The target is a phasin protein from Fibrobacterota, or possibly one domain of it. Its binding site combines a helical surface with a short strand and adjoining loops near the N-terminus.

Target sequence: MSEQDCKDMLPSQVIFENLKELIRAKNTAHESMFKFHWKKMWPFSLFWPQVDYERIVRLMSEIRKNAINQNNLVLQAKSKAKPFEKTFLDAVPAYLEALDVSCQKLSAAAQWKQDMLLRRINKDVKLRRDVAEWSQILKEYEDAQGNLVRAGAIVQMGWGEVAQAVAQATK

The binder is a nanobody, starting from this sequence: QVQLVESGGGLVRTGGSLRLSCAASGSISDYITTKWYRQAPGLQREWIATIGRFGTTEYASSVEGRFTGSRENEETVYLYLNNLEPEDTAVYYCEVLVASEARRYWGQGTQVTVSS

Co-folded model of the target and the binder:
Amino acid sequence: MSEQDCKDMLPSQVIFENLKELIRAKNTAHESMFKFHWKKMWPFSLFWPQVDYERIVRLMSEIRKNAINQNNLVLQAKSKAKPFEKTFLDAVPAYLEALDVSCQKLSAAAQWKQDMLLRRINKDVKLRRDVAEWSQILKEYEDAQGNLVRAGAIVQMGWGEVAQAVAQATK
Amino acid sequence: QVQLVESGGGLVRTGGSLRLSCAASGSISDYITTKWYRQAPGLQREWIATIGRFGTTEYASSVEGRFTGSRENEETVYLYLNNLEPEDTAVYYCEVLVASEARRYWGQGTQVTVSS
Repeated sequence: MSEQDCKDMLPSQVIFENLKELIRAKNTAHESMFKFHWKKMWPFSLFWPQVDYERIVRLMSEIRKNAINQNNLVLQAKSKAKPFEKTFLDAVPAYLEALDVSCQKLSAAAQWKQDMLLRRINKDVKLRRDVAEWSQILKEYEDAQGNLVRAGAIVQMGWGEVAQAVAQATK
Repeated sequence: QVQLVESGGGLVRTGGSLRLSCAASGSISDYITTKWYRQAPGLQREWIATIGRFGTTEYASSVEGRFTGSRENEETVYLYLNNLEPEDTAVYYCEVLVASEARRYWGQGTQVTVSS
């Protein structure tokens, strides 16, 4: 049967693949916001497309929705988990929470940048206010990213146990 | 149950281009990734591209800059092969990872042959 070119996966393998896609998408948005590019600098910013902050906000919303569904998959997987999957699956909820917060803060940063474009058009730029607001937004995002990195390290350690067990089973 | 069919392979001269298609037997709204692999005679399958559900793409260094993957819709993904070399001769496979089924699916592959 031609469709027998398929293979069942452990719940942990599916969850891990999805976590990789979530973080890749979030990191792509982060790079869009913050990576240096000479075209983003004045006067070139007058002539070239700017960052699409509305798209970043929408992408963060999509990632957060997927993360909620992923938690449901984690709960289902835990009820039938093999011993070697337990460390990984136990770590995933904290990672998803840290990811959710990181996405929320990145979305807030993107929204602020979008609002700042409107303030410039309406000549409503107040240097002390604007710098203070941005500084606070960045601090909250940086803190969220730190928490995400720490939670990710724990997930990666748990994944190592799953990967080792899978490799041994295929010998 | 999903069936995948790769198509678009053929014989092409060095420097030529092809467009490969990966078509599913129905909409796959809960996919995680679509990946492209290739397998030359006597070698292991080599990952060459990933198209993620959020629109991100990733490529193996051996093909980056020459190959471009894109999703047309929930049923079809393309892989554009440009500046082909004889070393690109292989059977090309797509793989779809479906979340709700916890299952990977592969097609039967499509042959690409690049002549000198």

Residues are numbered sequentially along each chain, not by an antibody scheme. Every structure and outcome here comes from computational prediction, with nothing measured in an experiment.

Q: In the binder's CDR2, T56 hydrogen-bonds to and rests against target R24, while E58 forms a salt bridge with it. What do T56V and E58N do?

A: Predicted affinity is higher, and this variant becomes the running best. V56 makes a backbone hydrogen bond to target R24 and packs against A25, while N58 only grazes R24. Binder R53 gains a hydrogen bond to target N18. Nonpolar packing may outweigh the lost salt bridge, though neither mutation is tested alone.

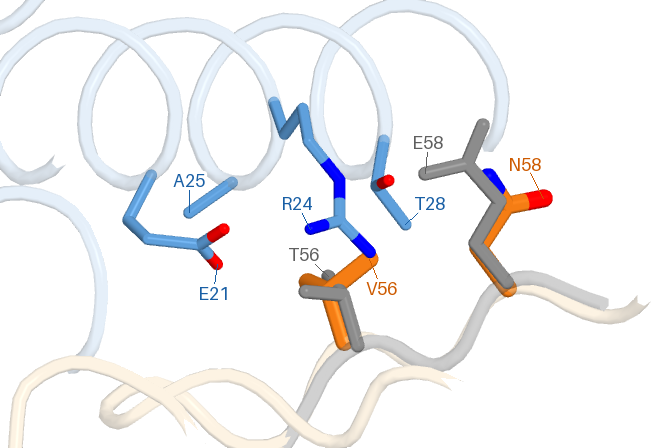
T56V and E58N near target R24 and A25, with old side chains gray, new ones orange and target residues blue. Throughout, dashed lines are the polar contacts of just the one model drawn; a bond that most other predictions lack is treated as absent in the text.

Q: Binder V56 now contacts target R24 and A25, and Y105 in CDR3 lies against target C6. How does V56T with Y105F compare?

A: Predicted affinity is about the same, so the running best stays. T56 touches both R24 and A25, but F105 has no stable partner, and backbone hydrogen bonds to target D5 and K7 disappear. The contacts do not explain why these losses cost so little.

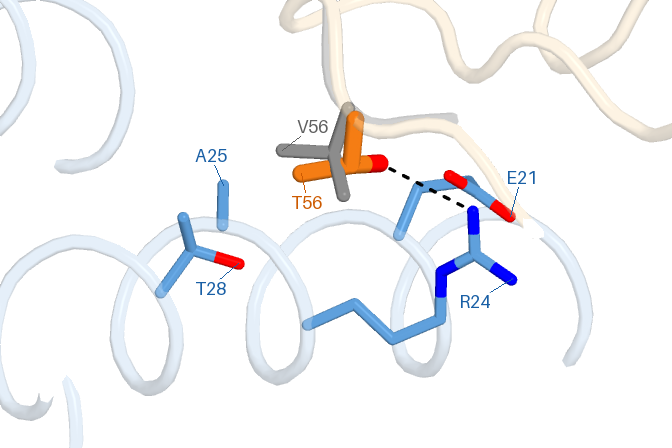
V56T beside target E21, R24, A25 and T28.

Q: F54 in CDR2 sits between target helices, among E21, L22, A25, L59, E62, I63 and N66. What follows from F54M, with Y105D at the contact with target C6?

A: Predicted affinity is far lower. The binder cannot be placed reliably, so there are no new contacts to read. Flexible methionine may fill the pocket less well than a ring, and aspartate may be unwelcome near target D5 and D8.

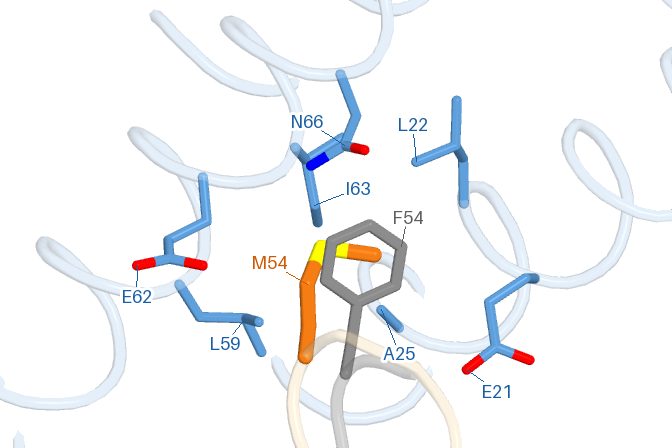
F54M among target L22, A25, L59 and I63.

Q: T33 in CDR1 leans on target E21, and binder V56 meets target R24 and A25. What happens with T33S and V56L?

A: The variant has far lower predicted affinity. S33 hardly reaches E21, while L56 spans target R24, A25 and T28. Binder R53 loses its bond to target N18, and framework W106 loses its packing against target C6 and K7. Less contact at 33 and more bulk at 56 could each shift the binder.

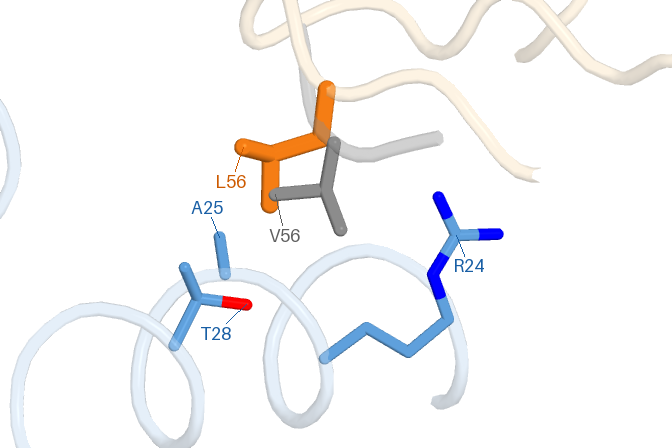
V56L beside target R24, A25 and T28.

Q: Binder F54 occupies the pocket between the helices, with V56 nearby on target A25. What is the effect of F54W and V56Y?

A: Predicted affinity falls sharply, and no dependable binding arrangement emerges. Two enlarged side chains so close together may crowd the helices, though either could be responsible.

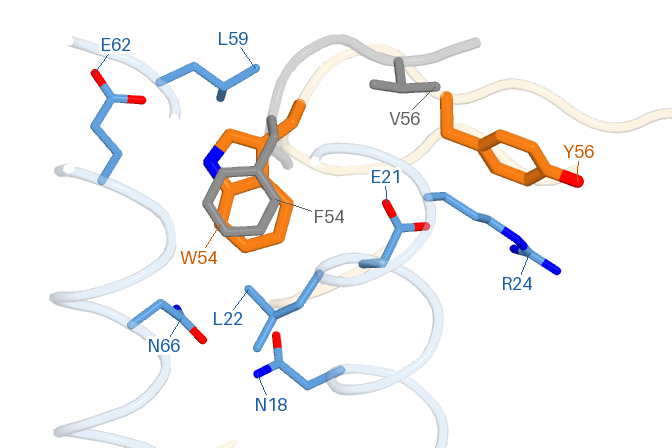
F54W and V56Y with target E21, L22, R24, L59 and N66.

Q: R104 in CDR3 pairs its backbone with target K7, packs against M9 and forms a salt bridge with E17. How does R104S fare alongside V56T, at the contact with target R24 and A25?

A: Predicted affinity is much lower. S104 keeps only the backbone bond. T56 touches R24 and A25 and hydrogen-bonds to target E21, while binder F54 loses its E21 contact and R53 its bond to target N18. Since V56T appears in an earlier neutral variant, uncovering M9 is a plausible cause.

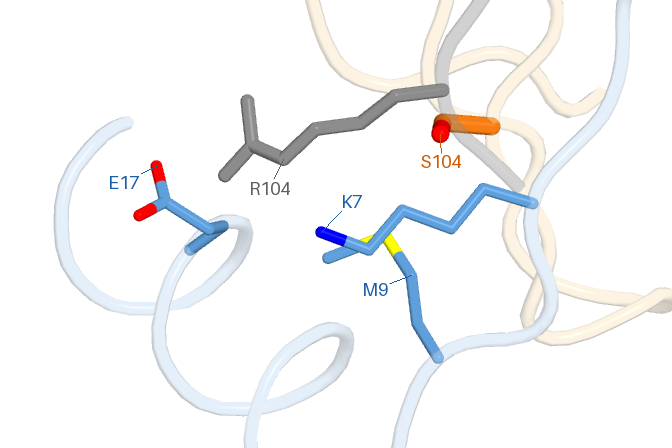
R104S with target K7, M9 and E17.

Q: Binder T33 touches target E21, and A102 in CDR3 shares a backbone hydrogen bond with target M9. What do T33S and A102S bring?

A: They lower predicted affinity. S102 retains the backbone bond, but S33 nearly loses E21, and binder R53 releases target N18. New contacts from binder I32 to target V14 and binder K35 to target E17 apparently do not compensate. Both variants containing T33S lose ground, suggesting serine is too small here.

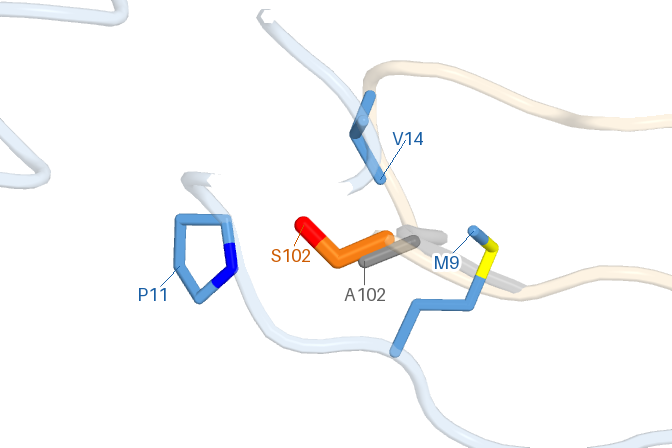
A102S near target M9, P11 and V14.

Q: With binder T33 against target E21, and R104 engaging target K7, M9 and E17, what comes of T33N and R104L?

A: Predicted affinity rises, and both mutations join the running best. N33 hydrogen-bonds to target E17 and E21, while L104 gives up the salt bridge but keeps the K7 backbone bond and M9 packing. Binder I32 also gains target V14, and K35 bridges to target E17. An amide donor probably suits the two carboxylates, and nonpolar cover for M9 seems sufficient at 104.

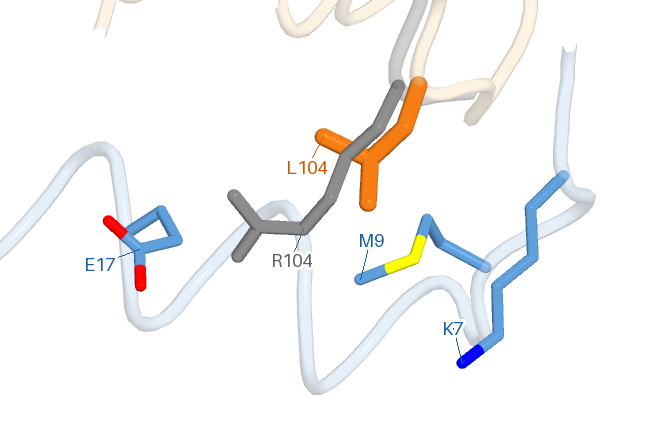
R104L with target K7, M9 and E17.

Q: In CDR2, R53 now only brushes target N18, E21 and N66, and N58 skims target R24. What about R53A with N58D?

A: Predicted affinity is lower. A53 makes a backbone hydrogen bond to E21, and D58 still scarcely meets R24. The contacts offer no clear explanation, although both mutations make the binder more negative near several target glutamates.

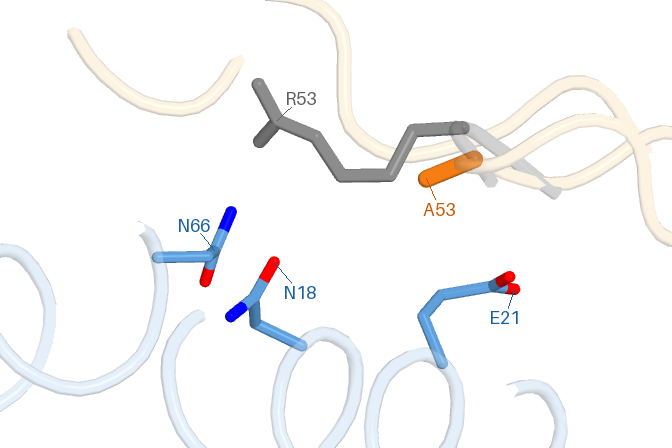
R53A near target N18, E21 and N66.

Q: Binder R53 lies loosely by target N18, E21 and N66, and A102 holds target M9 through its backbone. How do R53Q and A102T perform?

A: This pair gives higher predicted affinity and is carried forward. Q53 hydrogen-bonds to N18 and N66. T102 keeps the backbone bond and packs against target V14, as binder L97 now does too. Glutamine's amide seems to match the two asparagines, and threonine's small branch may fill a gap; either or both could contribute.

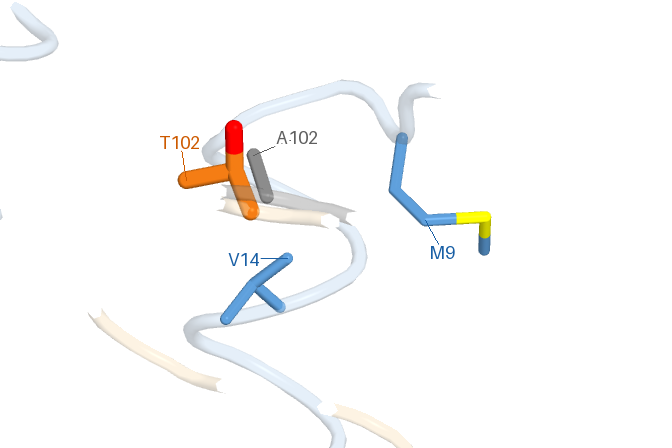
A102T beside target M9 and V14.

Q: Binder F54 fills the helical pocket, and T102 contacts target M9 and V14. What results from F54Y and T102I?

A: Predicted affinity drops. Y54 hydrogen-bonds to target N66 and keeps L22, A25 and L59, but no longer packs against E21, E62 or I63. I102 keeps threonine's contacts and adds packing with target M9 and P11. The hydroxyl may displace the ring, and extra contact at 102 need not mean a better fit.

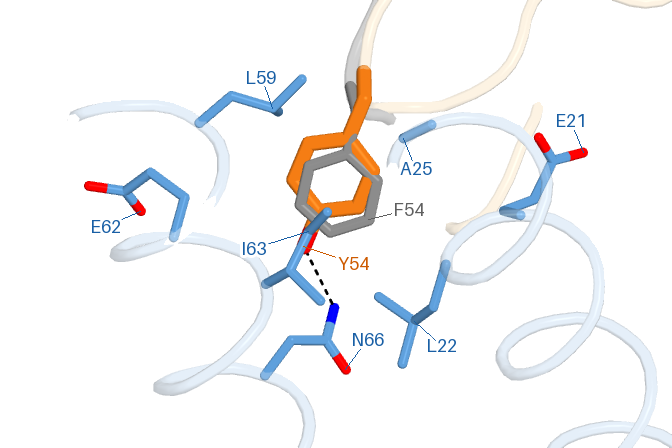
F54Y among target L22, A25, L59, I63 and N66.

Q: Binder Q53 links target N18 and N66, while T102 sits by target M9 and V14. What do Q53R and T102L change?

A: The result is lower predicted affinity. R53 bonds to N18 alone, and L102 keeps the backbone bond while touching target P11 and V14. Losing the N66 link may matter, as may the added bulk at 102.

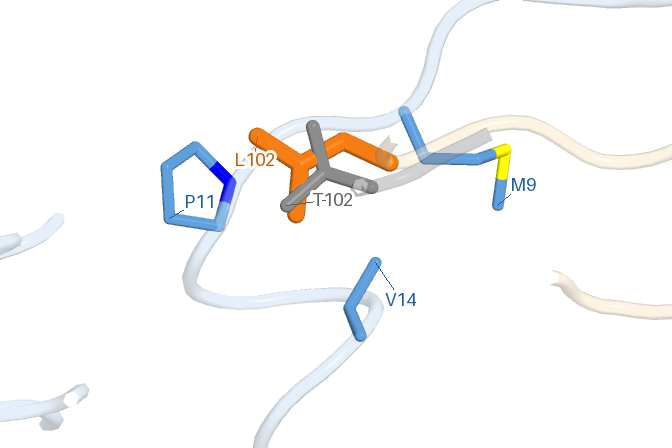
T102L beside target M9, P11 and V14.

Q: Binder N33 hydrogen-bonds to target E17 and E21, and V56 now rests on target R24, A25 and T28. How does N33D with V56T fare?

A: Predicted affinity is far lower, and the binder sits differently. D33 has no lasting target contact, and T56 moves to target K20 and I23. Replacing a hydrogen-bond donor with a negative charge beside two glutamates probably causes repulsion, though N33D is not isolated.

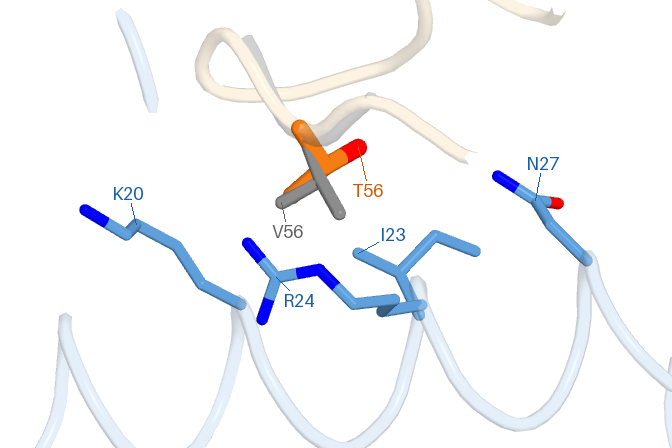
V56T near target K20, I23, R24 and N27, with the old binder laid onto the new pose.

Q: Along the target's strand, binder L104 bonds to the K7 backbone and covers M9, while binder Y105 touches C6. What follows from L104V and Y105T?

A: Predicted affinity goes down. V104 keeps leucine's contacts and adds packing with K7, and T105 touches target Q4 and C6. However, binder L97 and T102 both leave target V14, and W106 leaves target C6. The shorter, branched residues may reposition CDR3 at their neighbors' expense.

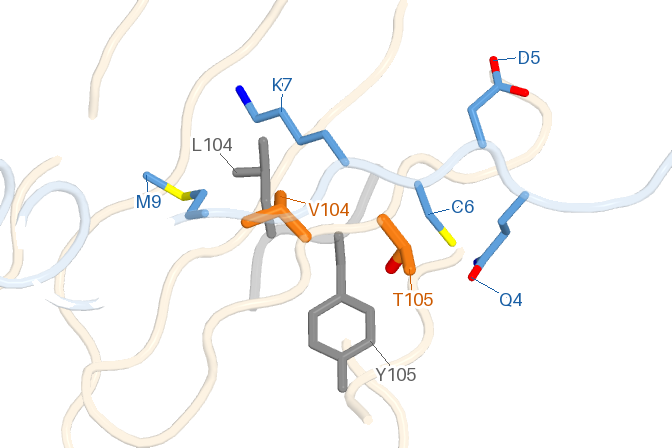
L104V and Y105T along target Q4, C6, K7 and M9.

Q: In CDR2, T50 lightly contacts target E21 and R24, and G52 just reaches E21. What happens with T50E and G52H?

A: Much lower predicted affinity results. H52 hydrogen-bonds to E21 and packs against it and R24, but E50 puts a negative charge close to E21. Binder N33 loses its packing with target E21, as does V56 with target A25. Repulsion and crowding are both plausible.

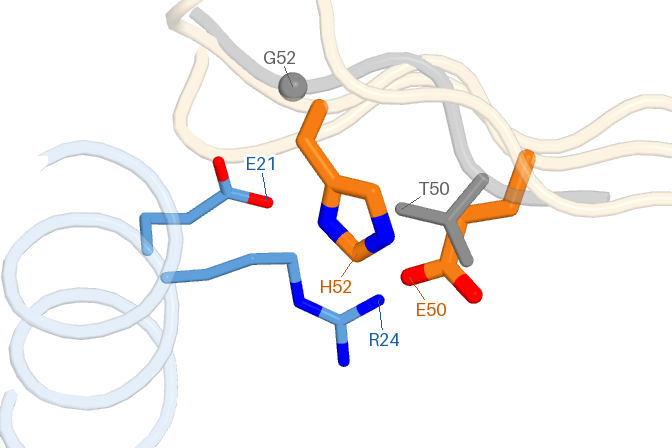
G52H and T50E beside target E21 and R24.

Q: Binder F54 lies between the helices and Y105 against target C6. How does F54Y fare when paired with Y105W?

A: Predicted affinity is lower. Y54 again bonds to target N66 while losing E21 and E62. W105 keeps C6, but binder L97 and T102 lose target V14. Both F54Y variants fall short, which suggests the pocket prefers a plain ring, although each carries another mutation.

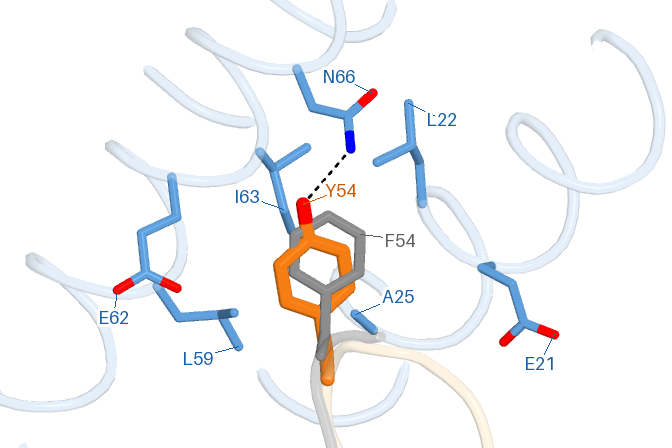
F54Y with target E21, L22, L59, E62 and N66.

Q: In CDR3, L97 lies against target V14 and E17, and T102 contacts target M9 and V14. What do L97F and T102G do?

A: Predicted affinity is far lower, with no trustworthy placement of the binder. Phenylalanine may be too bulky against the helix, while glycine removes a packing side chain and may loosen the loop.

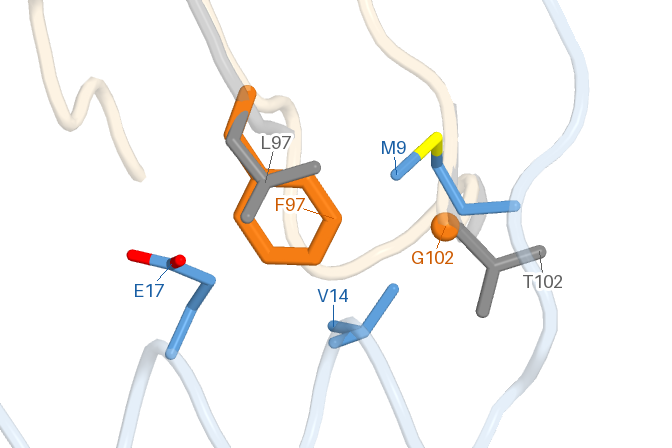
T102G and L97F near target M9, V14 and E17, with the variant laid onto the earlier design's pose.

The best design overall carries T33N, R53Q, T56V, E58N, A102T and R104L. Its predicted affinity is far higher than the starting nanobody's, and its interface is modelled with confidence.

Final sequence: QVQLVESGGGLVRTGGSLRLSCAASGSISDYINTKWYRQAPGLQREWIATIGQFGVTNYASSVEGRFTGSRENEETVYLYLNNLEPEDTAVYYCEVLVASETRLYWGQGTQVTVSS

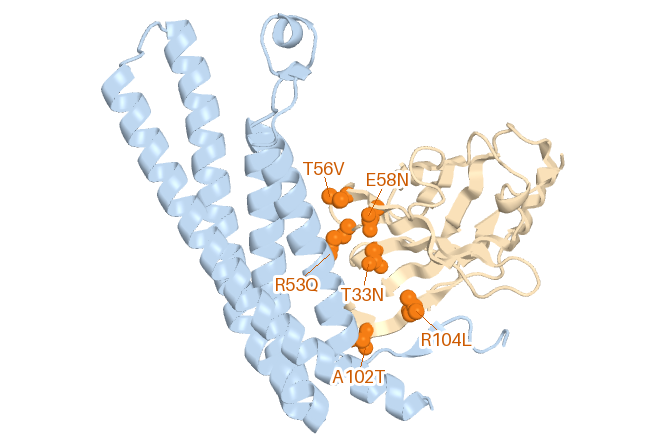
The final complex, with the target pale blue, the binder pale orange and side chains that differ from the start as orange spheres.

Because mutations come in pairs, preferences at single positions are inferences. On the target's helices, the predictions favor phenylalanine at binder position 54, in the pocket lined by L22, A25, L59 and I63, with a compact residue such as valine at 56. They also favor neutral amides facing the polar surface: binder N33 for target E17 and E21, and binder Q53 for target N18 and N66. Binder K35 adds a salt bridge to target E17.

Along the N-terminal segment, the favored design pairs the backbones of binder T102, L104 and W106 with target M9, K7 and D5, while binder R103 bridges to target D8. Leucine at 104 covers target M9, tyrosine at 105 rests on target C6, and binder I32, L97 and T102 gather around target V14.

The predictions disfavor variants that bring acidic residues near target E17 and E21, replace binder F54, put serine at 33 or 104, or add bulk beyond the final residues at 52, 56, 97 or 102. What they favor is a close fit on the helices and the strand together, since a new contact at one position often comes with losses at its neighbors.